# Minibinder interface with a Chitinophagaceae plasmid stabilization system protein

The target was a plasmid stabilization system protein from Chitinophagaceae, or possibly one domain of it.

Target sequence: MSFRLDFHEEVAGDYQEAYTFYENAKGGLGDRFLKMVRVKLEQIAKNPEAFSQKTKSGYREAAIEIFPYIIVYKLYKKKKIVFVNSVIHQKKHPRKRTRK

Starting binder: MTEEEINKKANEFAKELIRMVNSGAPKEEIEKVTKKFEKIGKNSFLERFVRRFALVISVAQKQ

Co-folded model of the target and the binder:
């Protein structure tokens, strides 16, 4: 039983920026990055409470394997929705990790 | 196609695909858009990004 995934529209830019960066660094690295994002999204959808809540407003962070990126999401447990807010570098300032 | 144009098209595709997934668009419509952008980006970075991003977003279509 998996939760529905919804995405903030700005996540499109998150994916595109990271993919471009890694492919410019080494061919195939961006493909690997997107694969690791997919693996983590599948884990979140199957068990969204496995990753700790980081804010009082309910945002959670799941680390993407191999790459220094996190998925920032909010769980709407009653609706069975995981709202993916951001896919961002671990060093990004905490106030810049979420979107309105 | 310049790098700037490729990046712009990649962003357009990613945003459009996210909107379709969030609204529950059928897989056939998503595939149609994906193939459209693959054709636009043929033999370029855009073609690879389009294929890979569609695979990532397909997680949202599974139950």

All structures and binding outcomes described here were computed predictions, not measurements.

## The binder's helices and C-terminal loop

The binding prediction for A14E+A60L was a large loss against the starting design. Binder Ala14, in helix 1, had rested against target Ala12, and Ala60, in the C-terminal loop, against target Phe7. The variant could not be placed reliably on the target. Either larger side chain may have crowded its site, but their effects could not be separated.

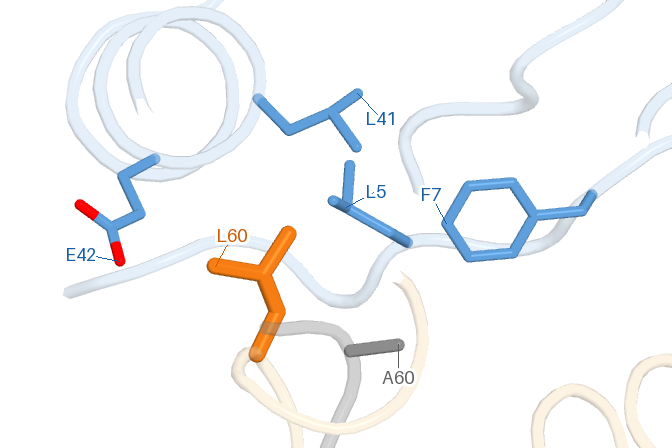
A60L, with the old side chain in gray, the new one in orange, and target Leu5, Phe7, Leu41 and Glu42 in blue. The close-ups each come from a single predicted structure, whose polar contacts are dashed; the text counts only contacts that most of the models share.

With K15R+A60R in place, the binder was expected to bind about as well as the starting design. Binder Arg15 kept the lysine's contacts with target Glu9 and Ala12 and added a salt bridge to Glu10. Position 60 moved from target Phe7 to Leu5. Elsewhere, binder Val56 reached target Arg38, while binder Asn7 lost its hydrogen bond to target Gln16. These changes may have offset one another, and neither mutation was kept.

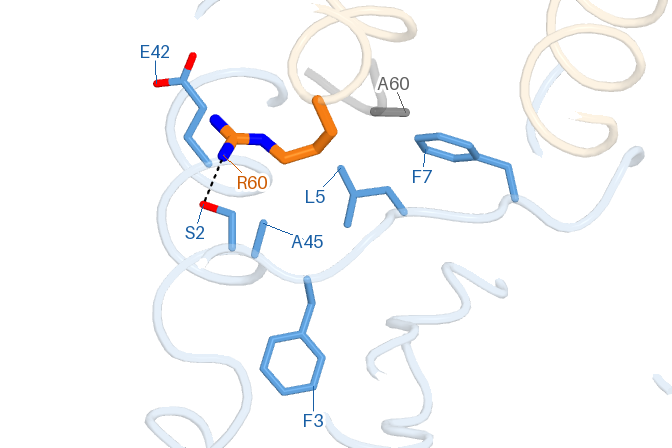
A60R beside target Phe3, Leu5, Phe7 and Glu42.

By the model's reckoning, F53D was a far weaker binder than the starting design. Binder Phe53, in helix 3, had packed against target Tyr15, and the aspartate variant had no dependable binding mode. The likely cost was replacing a hydrophobic ring with a short, charged group that is hard to bury.

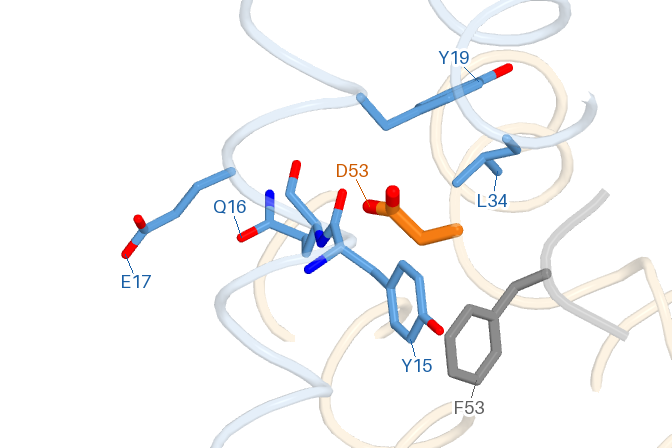
F53D laid onto the earlier design's pose, near target Tyr15, Gln16, Tyr19 and Leu34.

With F49M, predicted affinity stayed about where it was. Binder Phe49, in helix 3, had touched target Gln16, Tyr19 and Leu34, and methionine kept all but Leu34. Hydrogen bonding to target Gln16 also shifted: binder Asn11 joined in, and the bond from binder Asn7 now involved backbone. A flexible hydrophobic side chain seemed an adequate substitute for the ring, but it was not carried forward.

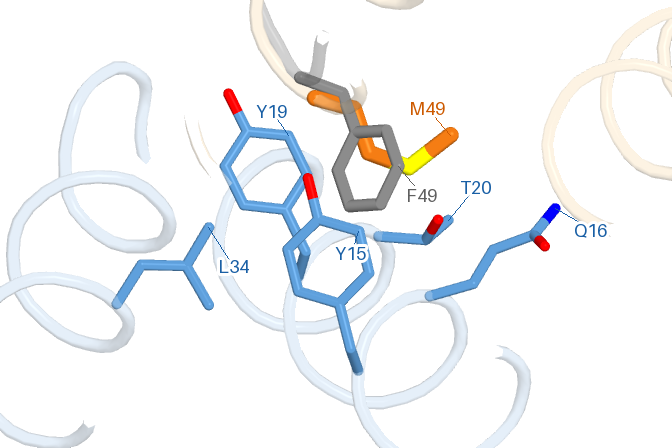
F49M among target Tyr15, Gln16, Tyr19, Thr20 and Leu34.

Variant K15G+A60I showed a loss in computed affinity. Binder Lys15 had lain against target Glu9 and Ala12, and binder Ala60 against target Phe7, but the new contacts were too uncertain to read. Glycine may have removed packing and loosened helix 1, or the branched isoleucine may have fitted poorly in the loop.

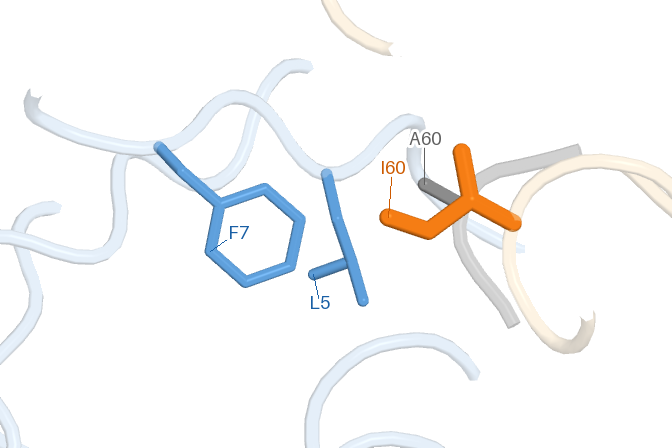
A60I next to target Leu5 and Phe7.

A14M+R48Y was a predicted regression from the starting design. It enlarged the small binder residue facing target Ala12 and removed the helix 3 arginine that formed a salt bridge with target Glu23. No trustworthy complex emerged, so crowding and the lost charge pair both remained possible causes.

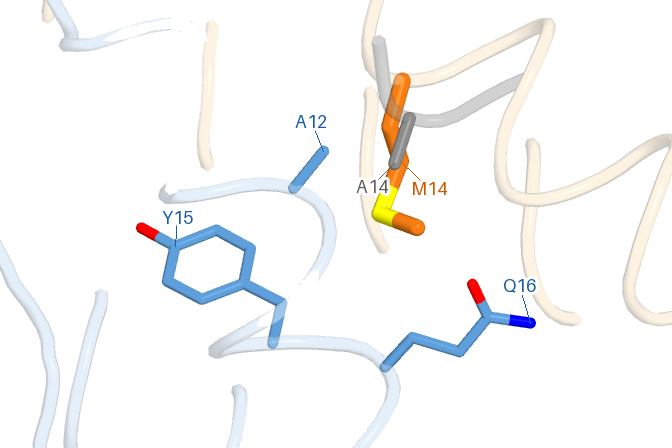
A14M facing target Ala12, Tyr15 and Gln16.

The binding prediction for R52Q+A60T was essentially no change. In helix 3, binder Gln52 still touched target Asp31 and Leu34 but lacked the arginine's salt bridge to Asp31. Binder Thr60 kept target Phe7 and added Leu5. Binder Asn7 gained a hydrogen bond to target Thr20, and binder Phe45 lost contact with target Glu23. The salt bridge appeared either dispensable or compensated for, and the starting design remained the best so far.

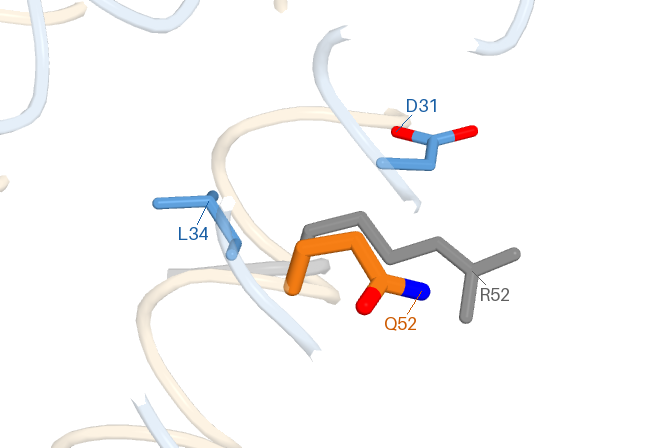
R52Q opposite target Asp31 and Leu34.

With K15F+F53W in place, the binder was expected to bind far worse. Binder Lys15 had contacted target Glu9 and Ala12, and binder Phe53 target Tyr15, whereas the variant's position was unresolved. Tryptophan may have been too bulky beside that tyrosine, or phenylalanine a poor partner for the acidic surface facing helix 1.

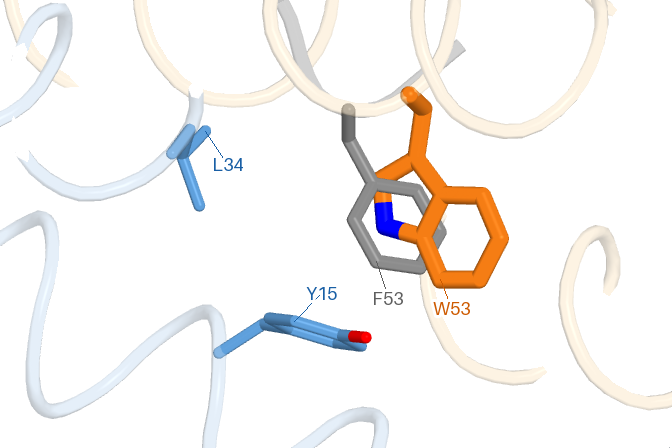
F53W laid onto the earlier design's pose, with target Tyr15 and Leu34.

The model made F49D+F53Y a much weaker binder than the starting design. The binder's Phe49 and Phe53 had together covered target Tyr15, Gln16, Tyr19 and Leu34, and without them no convincing arrangement was found. Both mutations brought polar groups to a largely hydrophobic patch, a plausible penalty, although the tyrosine was never tested alone.

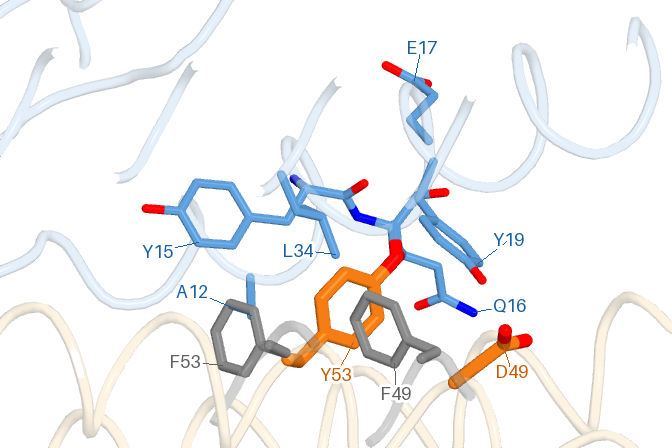
F49D+F53Y near target Tyr15, Gln16, Tyr19 and Leu34.

## Helix 1 beside the target's N-terminal strand

With R19Q+N22I, predicted affinity fell sharply. Binder Arg19 had formed a salt bridge with target Glu9. Binder Asn22 had touched target Asp6, made a backbone hydrogen bond with Arg4, and hydrogen-bonded to the backbone of Phe7. The variant gave no reliable contacts, but glutamine lacks the charge and isoleucine the amide, so either loss could have mattered.

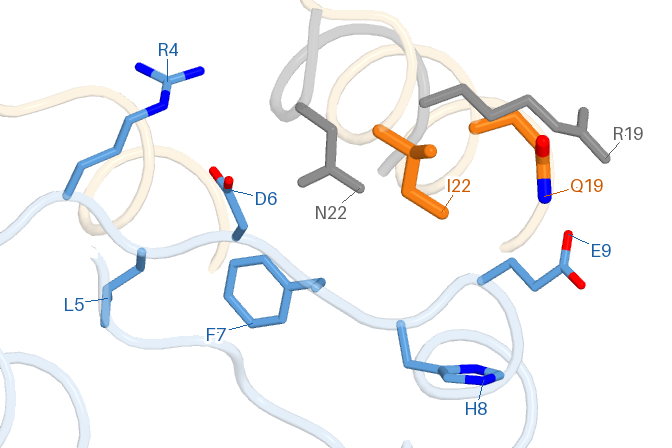
R19Q+N22I along target residues Arg4 through Glu9.

Variant K15A+N22L showed a large loss in computed affinity. Alanine shortened the binder side chain lying on target Glu9 and Ala12, and leucine replaced the amide facing the target's strand. The binding mode was uncertain. Leucine is close to asparagine in size, which suggested that any damage at position 22 came from lost hydrogen bonding.

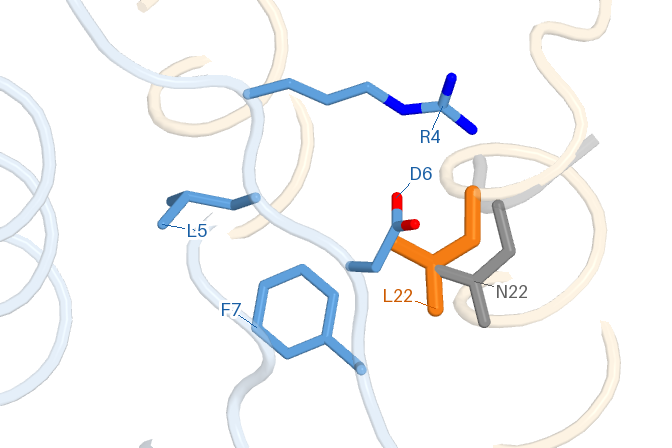
N22L laid onto the earlier design's pose, beside target Arg4, Leu5, Asp6 and Phe7.

N22R alone was a predicted step down from the starting design. The asparagine's contacts with target Arg4, Asp6 and Phe7 gave way to a poorly defined complex, showing that binder position 22 mattered by itself. Arginine can donate hydrogen bonds, but it was probably too long to meet the strand's backbone as the short amide had.

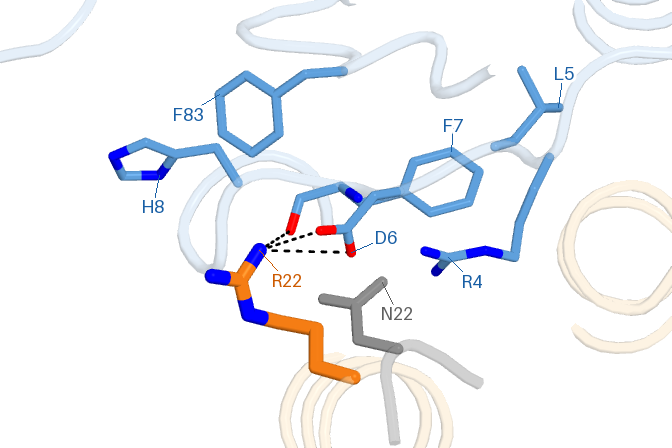
N22R near target Arg4, Asp6, Phe7, His8 and Phe83.

## Around target Gln16 and Phe7

The binding prediction for N7Q was a gain. Binder Asn7, early in helix 1, had hydrogen-bonded to target Gln16. Glutamine kept that bond, added a backbone hydrogen bond with the same residue, and both touched and hydrogen-bonded to target Thr20. Its extra methylene plausibly supplied the reach. Binder Asn11 also bonded to target Gln16, and binder Val21 met target Phe7. This variant became the best design so far.

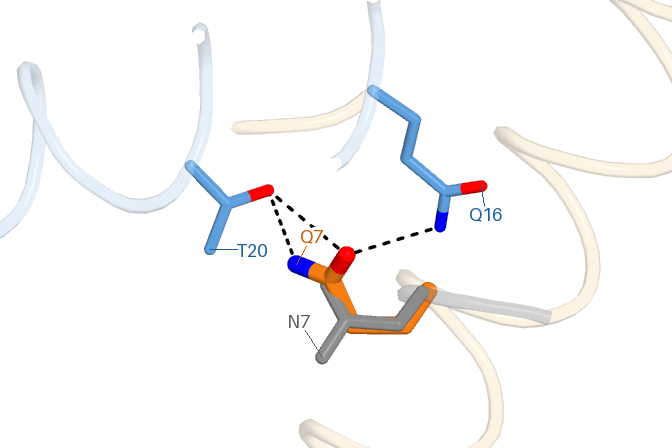
N7Q with target Gln16 and Thr20.

With N11L+F53L added, the binder was expected to bind far better than with N7Q alone. Binder position 11 exchanged the asparagine's hydrogen bond to target Gln16 for packing against Ala12, while binder Leu53 stayed on target Tyr15. Binder Phe49 gained target Tyr15, and binder Ala60 gained target Leu5. Against that, binder Gln7 lost its side-chain hydrogen bonds to target Gln16 and Thr20, and binder Ala10 drew away from that glutamine. A better hydrophobic fit may have outweighed these losses, though neither leucine could be credited alone. Both were carried forward.

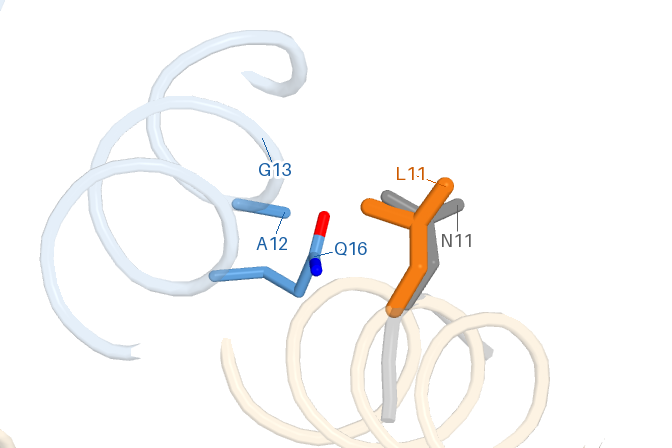
N11L beside target Ala12, Gly13 and Gln16.

By the model's reckoning, V21A+A60G was a stronger binder than the best design so far. Binder Val21 had packed against target Phe7, whereas alanine only grazed Arg4. Binder Gly60 exchanged the alanine's packing on target Leu5 for glancing contact with Phe3, Arg4 and Leu5. Binder Arg52 also lost its packing against target Asp31 but kept the salt bridge. These thinner contacts did not explain the gain. Both mutations were kept.

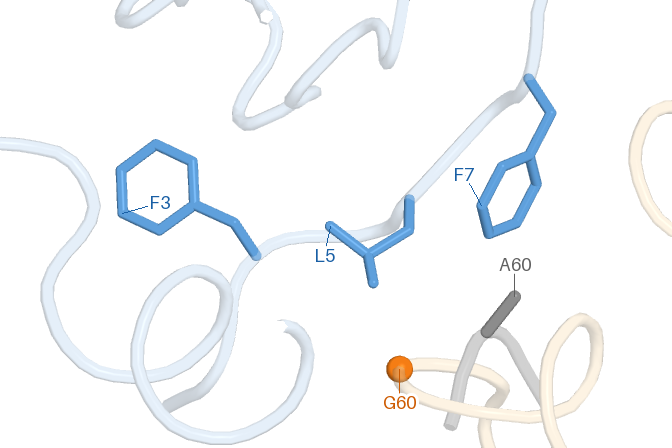
A60G near target Phe3, Leu5 and Phe7.

## Helix 3 opposite target Asp31 and Arg38

With N43S+R52E, predicted affinity decreased from that of the best design so far. Binder position 43, in a loop, had no consistent target contact before or after. Binder Glu52 gave up the arginine's salt bridge to target Asp31, packing against Leu34 and Arg38 and pairing with the latter's charge. Binder Ser44 gained target Tyr19, but binder Leu11, Arg19 and Phe45 lost contacts with target Gln16, Glu9 and Thr20, respectively. The new salt bridge may have come at the expense of the wider fit.

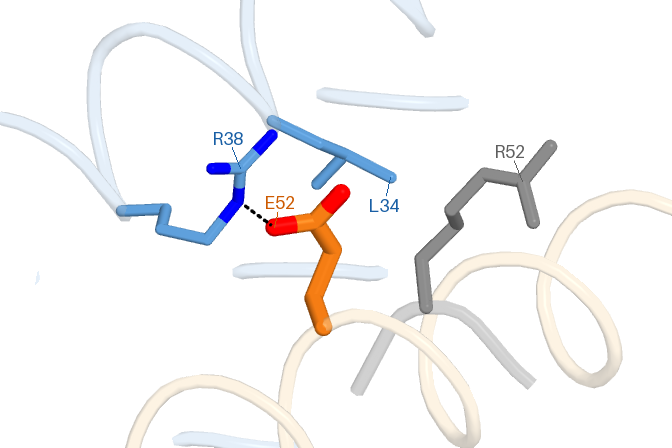
R52E with target Leu34 and Arg38, the old binder laid onto the new pose.

Variant A10Q+R52E showed a large drop in computed affinity. Binder position 10, in helix 1, only brushed target Gln16 with either side chain. Binder Glu52 again turned from target Asp31 to Leu34 and Arg38, with the same losses elsewhere, although binder Ile18 and Phe45 found new packing. The contacts did not explain why this drop was steeper.

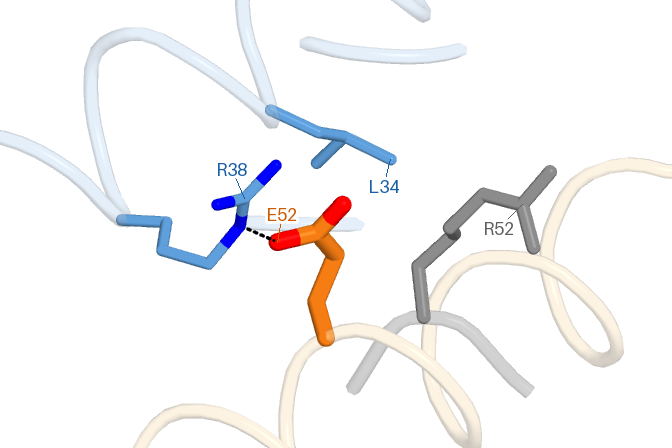
R52E from A10Q+R52E beside target Leu34 and Arg38, the old binder laid onto the new pose.

R52E alone was a predicted regression from the best design so far. Here binder Glu52 lay against target Asp31 and Leu34, putting like charges together where there had been a salt bridge. Binder Gln7 regained hydrogen bonds to target Gln16 and Thr20, but the backbone bonds with Gln16 were lost, as was binder Lys15's packing on target Glu9. Since neutral glutamine had been tolerated in R52Q+A60T, the negative charge probably cost more than the missing bridge.

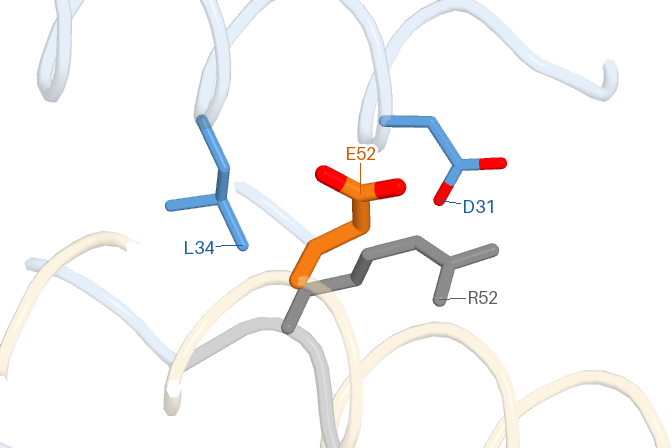
R52E next to target Asp31 and Leu34.

The binding prediction for E3K+R52E was a large loss. Binder position 3, near the start of helix 1, made no lasting target contact as either residue. Binder Glu52 paired with target Arg38 in place of Asp31, and binder Leu11, Arg19 and Phe45 again lost contacts, while binder Val56 gained target Leu41. The extra penalty relative to R52E alone had no clear source in the contacts. None of the R52E variants was kept.

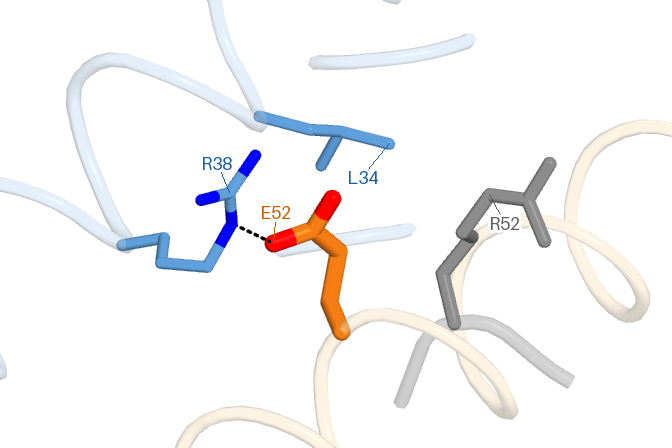
R52E from E3K+R52E near target Leu34 and Arg38, the old binder laid onto the new pose.

## The whole interface

The best design overall carried N7Q+N11L+V21A+F53L+A60G. It was predicted to bind far better than the starting design, and its interface was modelled with confidence.

Final binder: MTEEEIQKKALEFAKELIRMANSGAPKEEIEKVTKKFEKIGKNSFLERFVRRLALVISVGQKQ

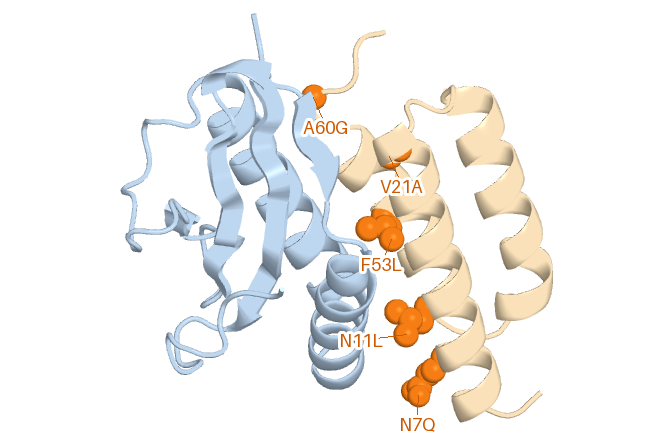
The final complex, with the target in pale blue, the binder in pale orange, and side chains that differ from the start as orange spheres.

The predictions favored a hydrophobic core of moderately sized side chains. Binder Phe45, Phe49, Leu53 and Val56 covered the target surface around Tyr15, Tyr19 and Leu34, and methionine was tolerated at position 49. Binder Leu11, Ala14 and Ile18 gathered around target Ala12, while binder Ile57 and Val59 met target Phe7 and Leu5, respectively. The largest predicted gain came from the leucines at 11 and 53 together.

Around that core, the predictions favored binder Asn22 against the target's strand and glutamine at binder position 7 near target Gln16. Binder Lys15, Arg19, Arg48 and Arg52 matched the target's acidic Glu10, Glu9, Glu23 and Asp31, though not every bridge was shown to be necessary. Small residues at binder positions 21 and 60 were favored as a pair, although arginine and threonine at 60 had each appeared in a neutral variant.

The clearest things the predictions disfavored were aspartate at binder position 53, glutamate at 52, and the replacements tried for Asn22. Larger residues at 14, uncharged ones at 15, aspartate at 49, larger aromatics at 53, and leucine or isoleucine at 60 also accompanied predicted losses, but only in paired mutations, so the case against each was weaker.